The target is a bacterial protein containing a DUF4286 domain. The site of interest is a mostly helical surface beside a short stretch of strand, and the binder is a nanobody.

Target sequence: MATVLFMVKASIPKEKEEAFNRWYDEVHVPMFLQFNGAVSARRYKAILGEDKYQYLAMYELKDEATFQKLMDSDHFKALKADYDAKFGSVSERARVAYVQVFP

Starting nanobody: QVQLQESGGGLVQPGGSLRLSCAASGFTFSRYFMYWVRQAPEKGLEWVSTIELDNDDTYYKDSVKGRFTVSRDNAKNTLYLQMNSLKPEDAAQYYCAKFKPIPRGGAMRGGDYLYRGQGTQVTVSS

A model of the two together, with the target as the first chain:
Amino acid sequence: MATVLFMVKASIPKEKEEAFNRWYDEVHVPMFLQFNGAVSARRYKAILGEDKYQYLAMYELKDEATFQKLMDSDHFKALKADYDAKFGSVSERARVAYVQVFP
Amino acid sequence: QVQLQESGGGLVQPGGSLRLSCAASGFTFSRYFMYWVRQAPEKGLEWVSTIELDNDDTYYKDSVKGRFTVSRDNAKNTLYLQMNSLKPEDAAQYYCAKFKPIPRGGAMRGGDYLYRGQGTQVTVSS
Repeated sequence: MATVLFMVKASIPKEKEEAFNRWYDEVHVPMFLQFNGAVSARRYKAILGEDKYQYLAMYELKDEATFQKLMDSDHFKALKADYDAKFGSVSERARVAYVQVFP
Repeated sequence: QVQLQESGGGLVQPGGSLRLSCAASGFTFSRYFMYWVRQAPEKGLEWVSTIELDNDDTYYKDSVKGRFTVSRDNAKNTLYLQMNSLKPEDAAQYYCAKFKPIPRGGAMRGGDYLYRGQGTQVTVSS
């Protein structure tokens, strides 16, 4: 079954970076992974082509139907609300998703 | 070992109030963020509220904002949720929660990263 990668790019000012990363790693990612059908998560920091977004959260969902359930879920709405309450005024995000085409 | 015990659930009419409590032990309560989450039948676990280290830093899902108040008493190792103006859609098993330690390296797999208790049932019926 083809999986889906859901990617969330984020900006954060340098003075907030440590608190943001700690919260993201210790709270936000584990809460996301409570969603049934979330396969895995990793976070990355940009190392080339420094742009607005320094960080990438990469989530794997088991299939496209599960990704659609996530997008429509109260769980995802709550994750966005928690993010917005803590960092929404200082952090911008861009979201994209890709369906697996190989292997 | 982390132990969380929820209490204070019950049956109320719409518009009624309940106060939930959570007794915590097995960790330094005052050093951890605490959460209320809930689960209705055939639904996933839903975040309700976050409280950071003291009562000044509280956050709520939109549908409960203004009706629910989370608080903590660090001297008593107790977390509270005051629920006012209860609606039928608030009916659920309510859990207090704390996050498990996160191992470093590799990908984090899907799974349960929350310590939570047995929960307490809130039922709202006319």

Numbering is sequential along each chain, without an antibody scheme. The target's helices present nonpolar Val27, Pro30, Met31 and Leu33 among charged residues such as Arg22, Glu26, Asp82 and Lys86, while the strand contributes Val39 through Arg42. All structures and binding effects here are computed, and none is measured. Each mutant is made from, and compared with, the best design so far, called the template.

Q: If we change Ala107 to Glu in the binder's CDR3, would you expect a stronger or weaker binder?

A: Neither; predicted binding is comparable, and the template stays. Alanine rests against target Arg42. Glutamate keeps that contact, adds a salt bridge to it and reaches target Ser40. The new charge pair may only just repay the cost of shedding water.

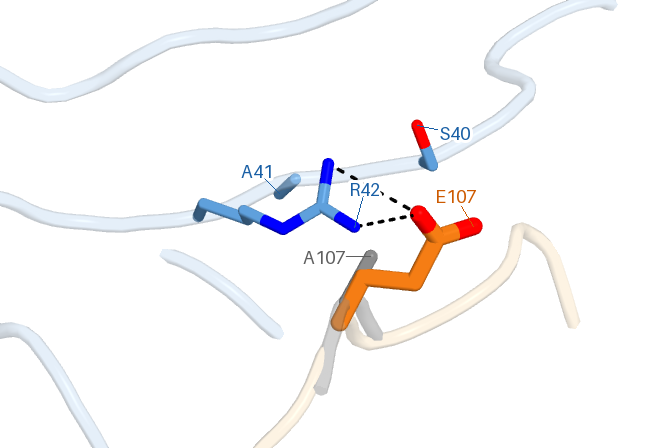
Ala107 to Glu near target Ser40, Ala41 and Arg42, with the old side chain gray, the new one orange and target residues blue. In every panel, a dashed line is a polar contact in that particular model; some don't hold up in repeat predictions, and the text doesn't count them.

Q: Does Tyr35 to Arg, in CDR1, compromise predicted binding?

A: Yes, it does. Tyrosine lies against target Val27, whereas the arginine mutant cannot be placed reliably. A charge may be unwelcome beside this nonpolar patch.

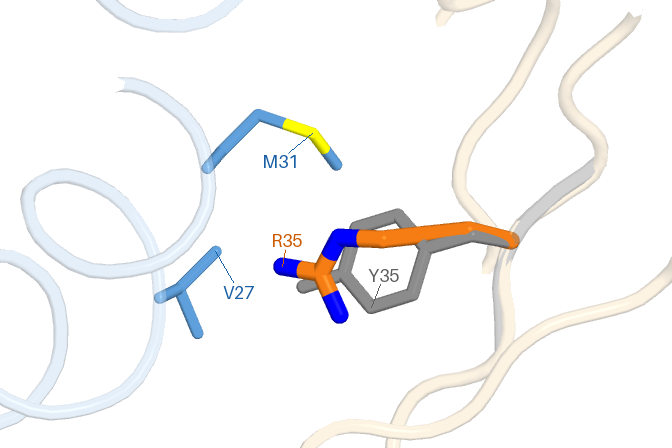
Tyr35 to Arg, laid onto the template's pose, near target Val27 and Met31.

Q: Which direction does computed affinity move with Phe99 to Leu, in CDR3?

A: Sharply upward, and this mutant becomes the template. Phenylalanine touches target Val27, Pro30 and Met31; leucine touches Glu26 and Pro30, and the nanobody shifts. Binder Phe33 now meets target Arg22 and Glu26, and the backbone of binder Arg31 hydrogen-bonds to that arginine. In exchange, binder Tyr35 leaves target Val27, and binder Tyr59 stops packing against target Ala85 and Lys86. The smaller side chain plausibly lets the whole binder settle better.

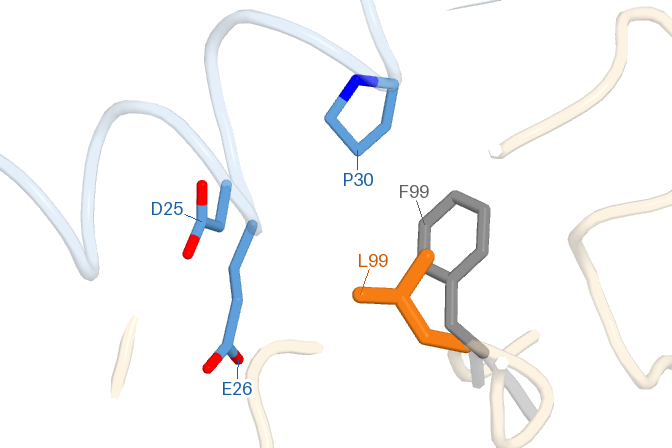
Phe99 to Leu near target Asp25, Glu26 and Pro30, with the old binder laid onto the new pose.

Q: Suppose we might order Tyr59 to Asp, in CDR2. Is it predicted to bind better or worse than the template?

A: Far worse. Tyrosine hydrogen-bonds to target Trp23 and covers Val27 and Met31, while aspartate leaves no trustworthy pose. A negative charge probably suits neither those nonpolar residues nor nearby target Asp82.

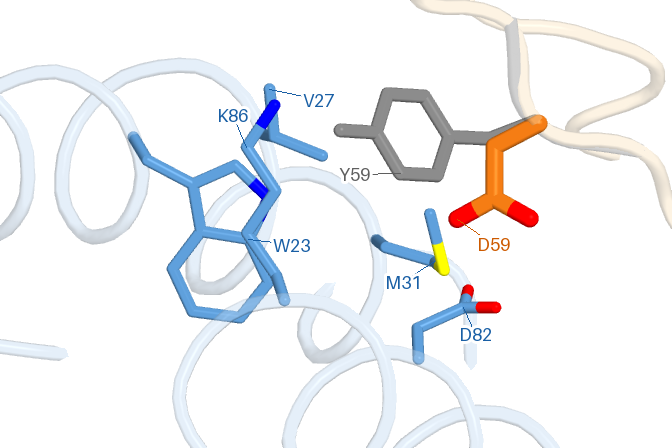
Tyr59 to Asp, laid onto the template's pose, near target Trp23, Val27, Met31, Asp82 and Lys86.

Q: With Gly110 to Ala in CDR3, would you predict a stronger or weaker binder?

A: Stronger in the model, so the edit is carried forward. The backbone hydrogen bond with target Val39 survives, and the added methyl group nestles against target Leu33 and Val39. It seems to fill a small nonpolar space, and may also steady the loop.

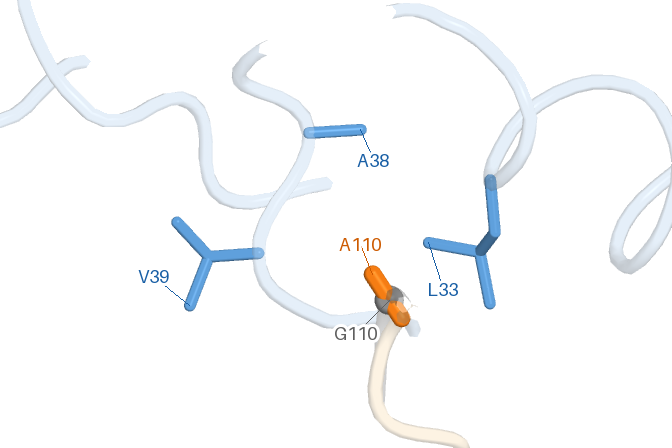
Gly110 to Ala near target Leu33, Ala38 and Val39.

Q: Does Phe33 to Gln, in CDR1, compromise modelled binding?

A: Yes, severely. The ring spans target Arg22, Glu26 and Val27, but glutamine reaches only Val27. Binder Arg31 and Leu53 lose hold of target Arg22, binder Tyr59 loses its hydrogen bond to target Trp23, and binder Asp62 approaches the like-charged target Asp74. The ring appears to support its neighbours' contacts too.

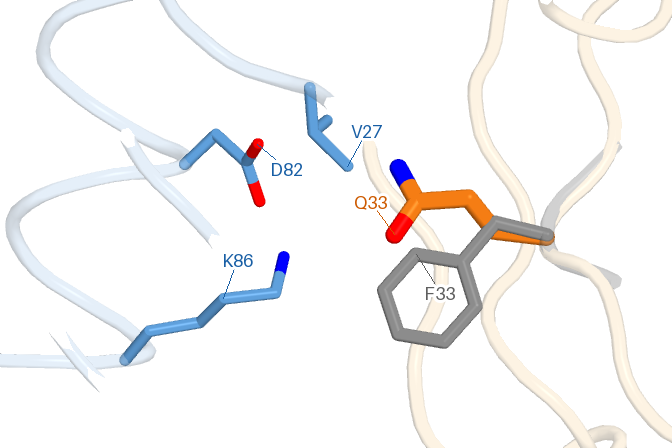
Phe33 to Gln near target Val27, Asp82 and Lys86, with the old binder laid onto the new pose.

Q: Which way does predicted affinity move with Glu52 to Leu, in CDR2?

A: Downward. Both side chains touch target Val27, but only glutamate forms a salt bridge with target Lys86. Losing it likely outweighs a new contact between binder Tyr59 and target Asp82.

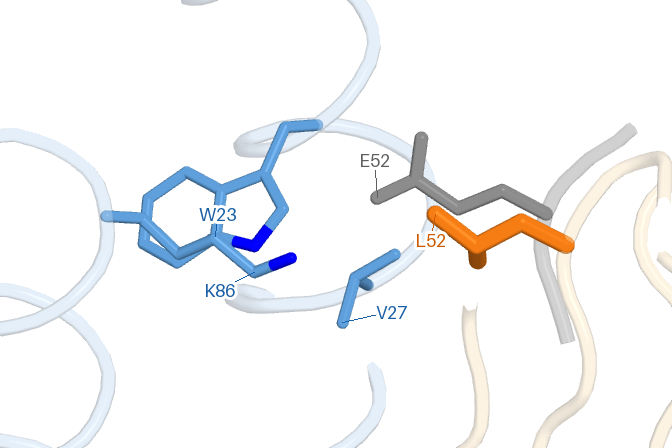
Glu52 to Leu near target Trp23, Val27 and Lys86.

Q: If we order Tyr59 to Thr, in CDR2, should we expect better or worse binding?

A: Neither; the prediction is about the same, and tyrosine stays. In this template it hydrogen-bonds to target Trp23 and Lys86 and leans on Val27. Threonine only grazes target Val27, Met31 and Asp82, so the contacts do not explain the tie. It does suggest that aspartate's trouble lies in its charge more than in the missing ring.

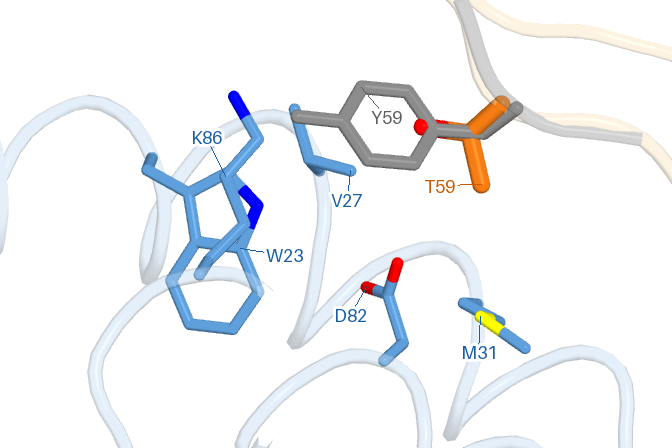
Tyr59 to Thr near target Trp23, Val27, Met31, Asp82 and Lys86.

Q: Would you expect Phe33 to Lys, in CDR1, to give a stronger or weaker binder?

A: Much weaker, by prediction. Phenylalanine lies across target Arg22, Glu26 and Val27, and with lysine no dependable pose emerges. Although lysine could in principle pair with Glu26, a flexible charged chain seems a poor substitute for a flat nonpolar face.

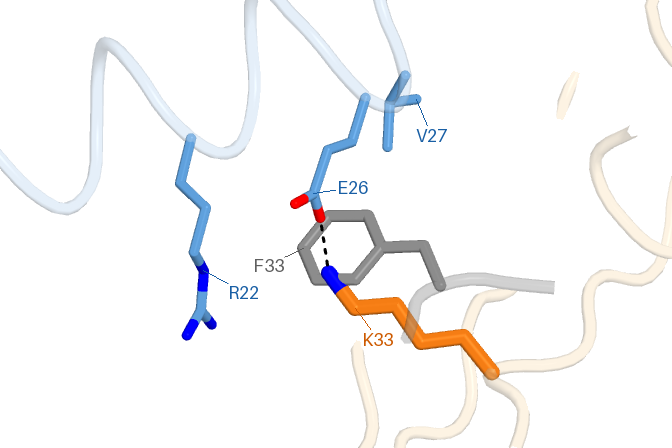
Phe33 to Lys near target Arg22, Glu26 and Val27.

Q: Does Arg31 to Glu, in CDR1, compromise computed binding?

A: No, it matches the template, which we keep. This position hydrogen-bonds to target Arg22 through its backbone, which probably explains why reversing the charge matters little. Binder Arg109 also ceases to sit near the like-charged target Arg42, with no net benefit.

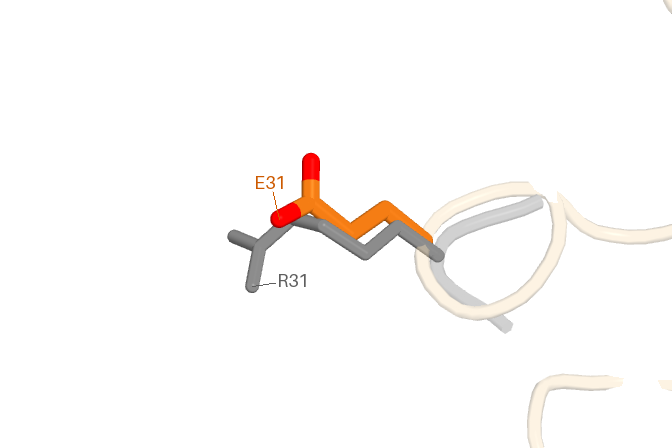
Arg31 to Glu, with no target residue close enough to be drawn.

Q: Where does predicted affinity go with Phe33 to Met, in CDR1?

A: Downward. Methionine touches target Arg22, Glu26 and Val27 just as phenylalanine does, so the partners alone do not explain the drop. A rigid ring may cover them more fully than a flexible chain.

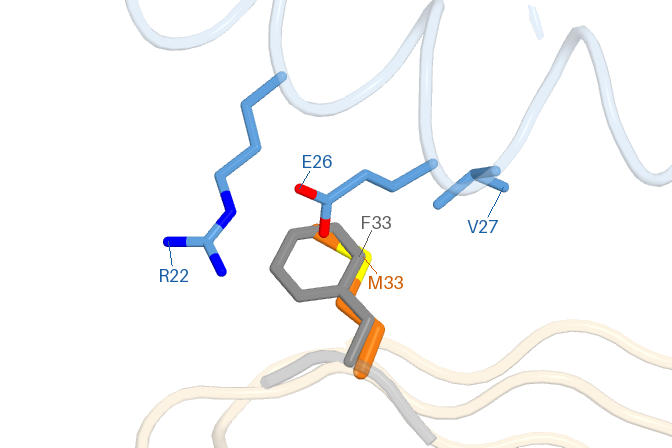
Phe33 to Met near target Arg22, Glu26 and Val27.

Q: Say we are considering Phe33 to Asp. Is it expected to bind better or worse than the template?

A: Far worse. The ring's contacts with target Arg22, Glu26 and Val27 give way to an uncertain pose. Aspartate is presumably too short and polar to cover that surface, and Glu26 may repel it.

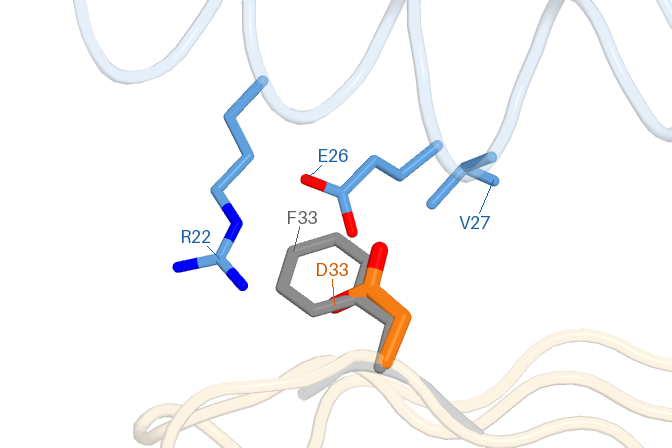
Phe33 to Asp, laid onto the template's pose, near target Arg22, Glu26 and Val27.

Q: If we change Gly106 to Ala in CDR3, is the modelled binder stronger or weaker?

A: Neither; it is comparable, and the template stands. Glycine's backbone hydrogen-bonds to target Arg42, which alanine hardly reaches. Binder Gly105 takes over the bond, apparently compensating, and binder Arg109 is no longer close to that arginine.

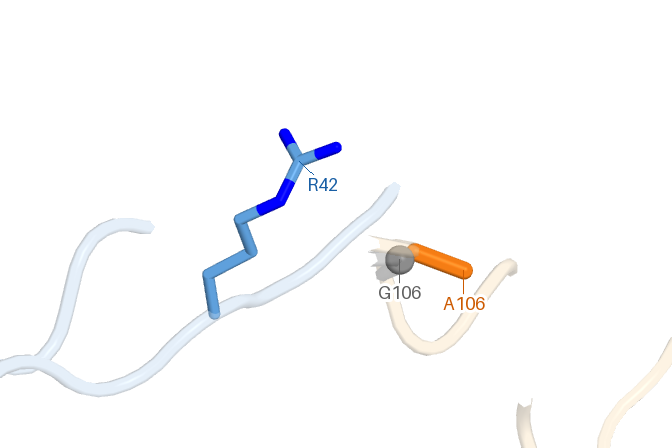
Gly106 to Ala near target Arg42.

Q: Does Met108 to Phe, in CDR3, compromise predicted binding?

A: Yes, it does. Methionine fits against target Val29, Pro30 and Leu33 while its backbone pairs with target Ala41. Phenylalanine keeps all of this except Pro30. A stiff ring may follow this surface less closely.

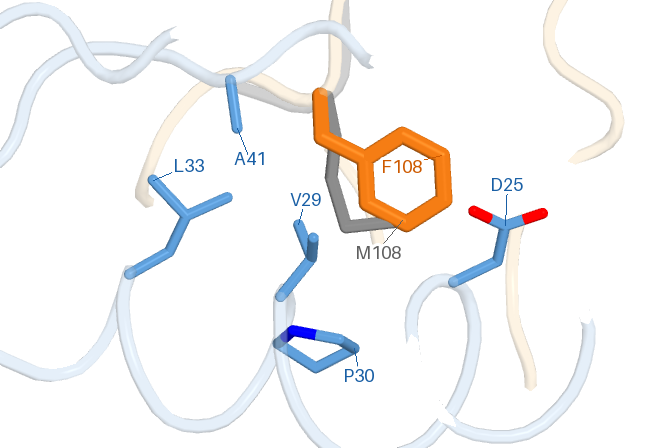
Met108 to Phe near target Val29, Pro30, Leu33 and Ala41.

Q: Which direction does computed affinity take with Met108 to Trp?

A: Downward. Tryptophan retains methionine's partners, and binder Arg109 gains a contact with target Ser40. However, binder Leu53 parts from target Arg22, and binder Tyr59 and Gly106 lose their hydrogen bonds to target Lys86 and Arg42, respectively. Making room for the bulk seems to disturb the wider interface.

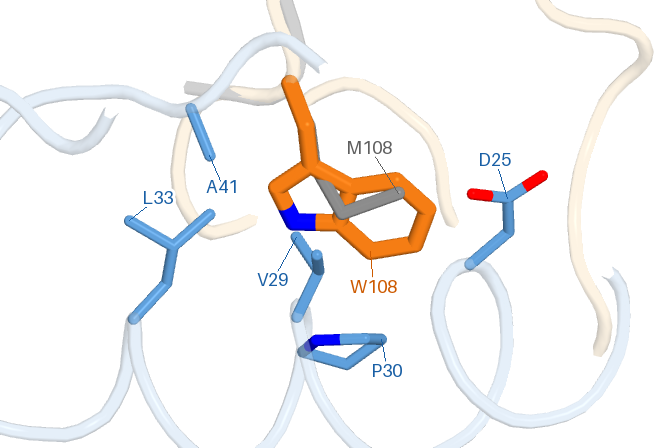
Met108 to Trp near target Val29, Pro30, Leu33 and Ala41.

Q: Suppose we order Gly106 to Gln together with Tyr113 to Phe, both in CDR3. Is predicted binding better or worse?

A: Better, and both edits join the template. Gln106 only brushes target Arg42, the backbone hydrogen bond passes to binder Gly105, and binder Arg109 no longer lies near that like charge. Phe113 stays against target Pro30 and Leu33 but gives up tyrosine's hydrogen bonds to target Gln34 and the Pro30 backbone. A hydroxyl can cost as much to bury as its bonds return, but neither edit is tested alone, so the gain belongs to the pair.

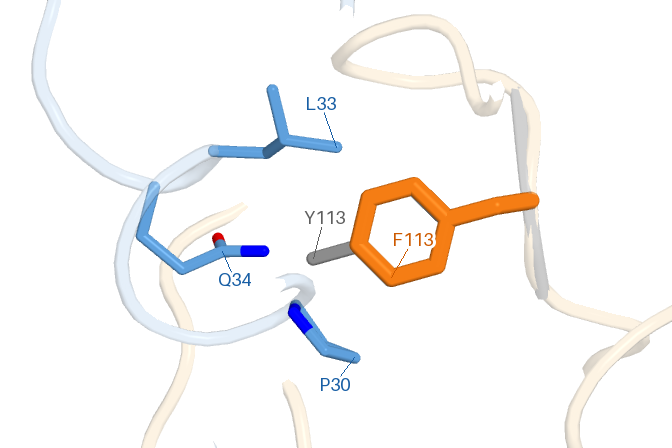
Tyr113 to Phe near target Pro30, Leu33 and Gln34.

Q: Would you predict a stronger or weaker binder from Leu53 to Pro, in CDR2?

A: Much weaker in the model. Leucine presses on target Arg22, which proline scarcely meets. Binder Glu52 loses target Val27, and binder Tyr59 trades its hydrogen bond to target Trp23 for packing, though binder Tyr35 gains a bond to target Glu26. Proline's constrained backbone may distort the loop.

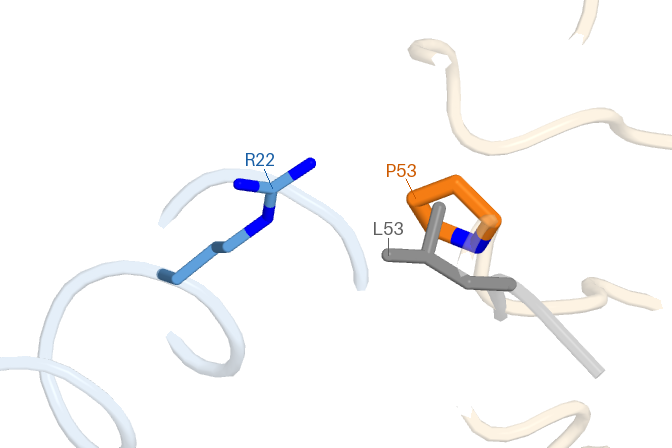
Leu53 to Pro near target Arg22.

Q: Does Glu52 to Tyr, in CDR2, compromise expected binding?

A: Yes, greatly. Tyrosine keeps the contact with target Val27 and adds Trp23, but the salt bridge to target Lys86 disappears, as does binder Tyr59's hydrogen bond to Trp23. As with leucine, the missing charge is a likely cause, perhaps compounded here by crowding.

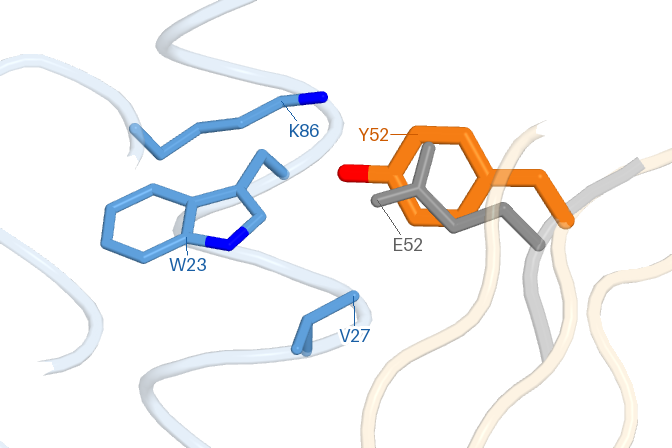
Glu52 to Tyr near target Trp23, Val27 and Lys86.

Q: Which way does predicted affinity move with Leu99 to Tyr plus Met108 to Ile, both in CDR3?

A: Steeply downward. Leu99 rests on target Glu26, whereas tyrosine merely skims target Asp25. Ile108 keeps target Leu33 and the backbone bond to Ala41 but loses Pro30, and binder Ala110 no longer packs against target Leu33 and Val39. The larger ring, the branched chain or both could be responsible.

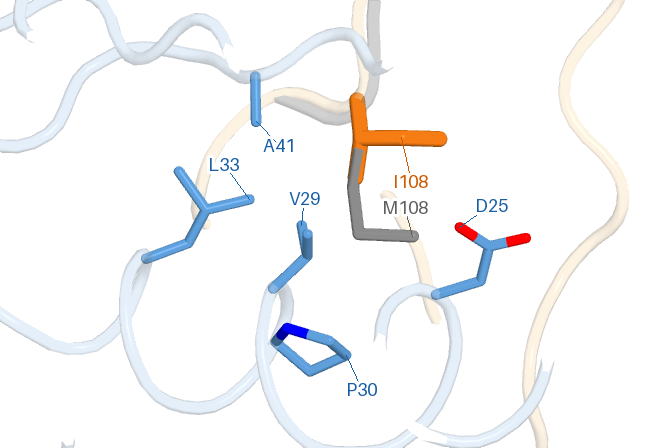
Met108 to Ile near target Val29, Pro30, Leu33 and Ala41.

The best design of the series carries Phe99 to Leu, Gly106 to Gln, Gly110 to Ala and Tyr113 to Phe. It is predicted to bind far better than the start, and its interface is modelled with confidence.

Final nanobody: QVQLQESGGGLVQPGGSLRLSCAASGFTFSRYFMYWVRQAPEKGLEWVSTIELDNDDTYYKDSVKGRFTVSRDNAKNTLYLQMNSLKPEDAAQYYCAKLKPIPRGQAMRAGDFLYRGQGTQVTVSS

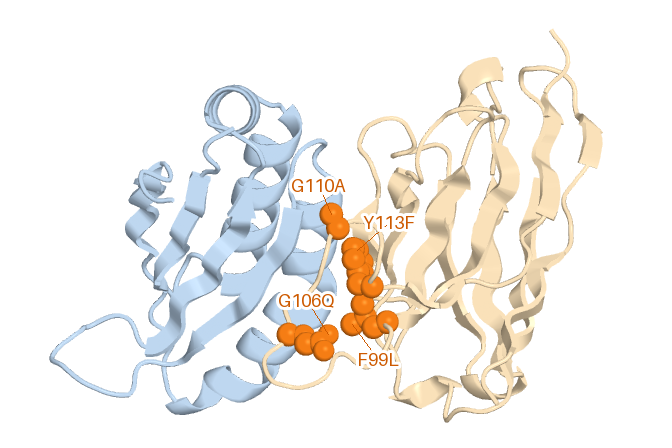
The final complex, with the target pale blue, the binder pale orange and side chains that differ from the start as orange spheres.

What, then, does this target want from a binder? Along the helical surface, the predictions favor phenylalanine at binder position 33, covering target Arg22, Glu26 and Val27, with Leu53 beside the arginine. They favor glutamate at 52 to pair with target Lys86, and leucine over phenylalanine at 99.

Toward the strand, they favor a CDR3 whose backbone bonds to target Val39, Ala41 and Arg42 while nonpolar side chains gather around target Pro30 and Leu33. That means flexible methionine at binder position 108, small alanine at 110, and phenylalanine at 113, the last supported only together with Gln106. Binder positions 31 and 107 tolerate glutamate without gain, and 59 tolerates threonine.

The predictions argue against polar or charged replacements at binder position 33, where even methionine falls short. They also disfavor arginine at 35, losing the acid at 52, proline at 53, aspartate at 59 and aromatic bulk at 108.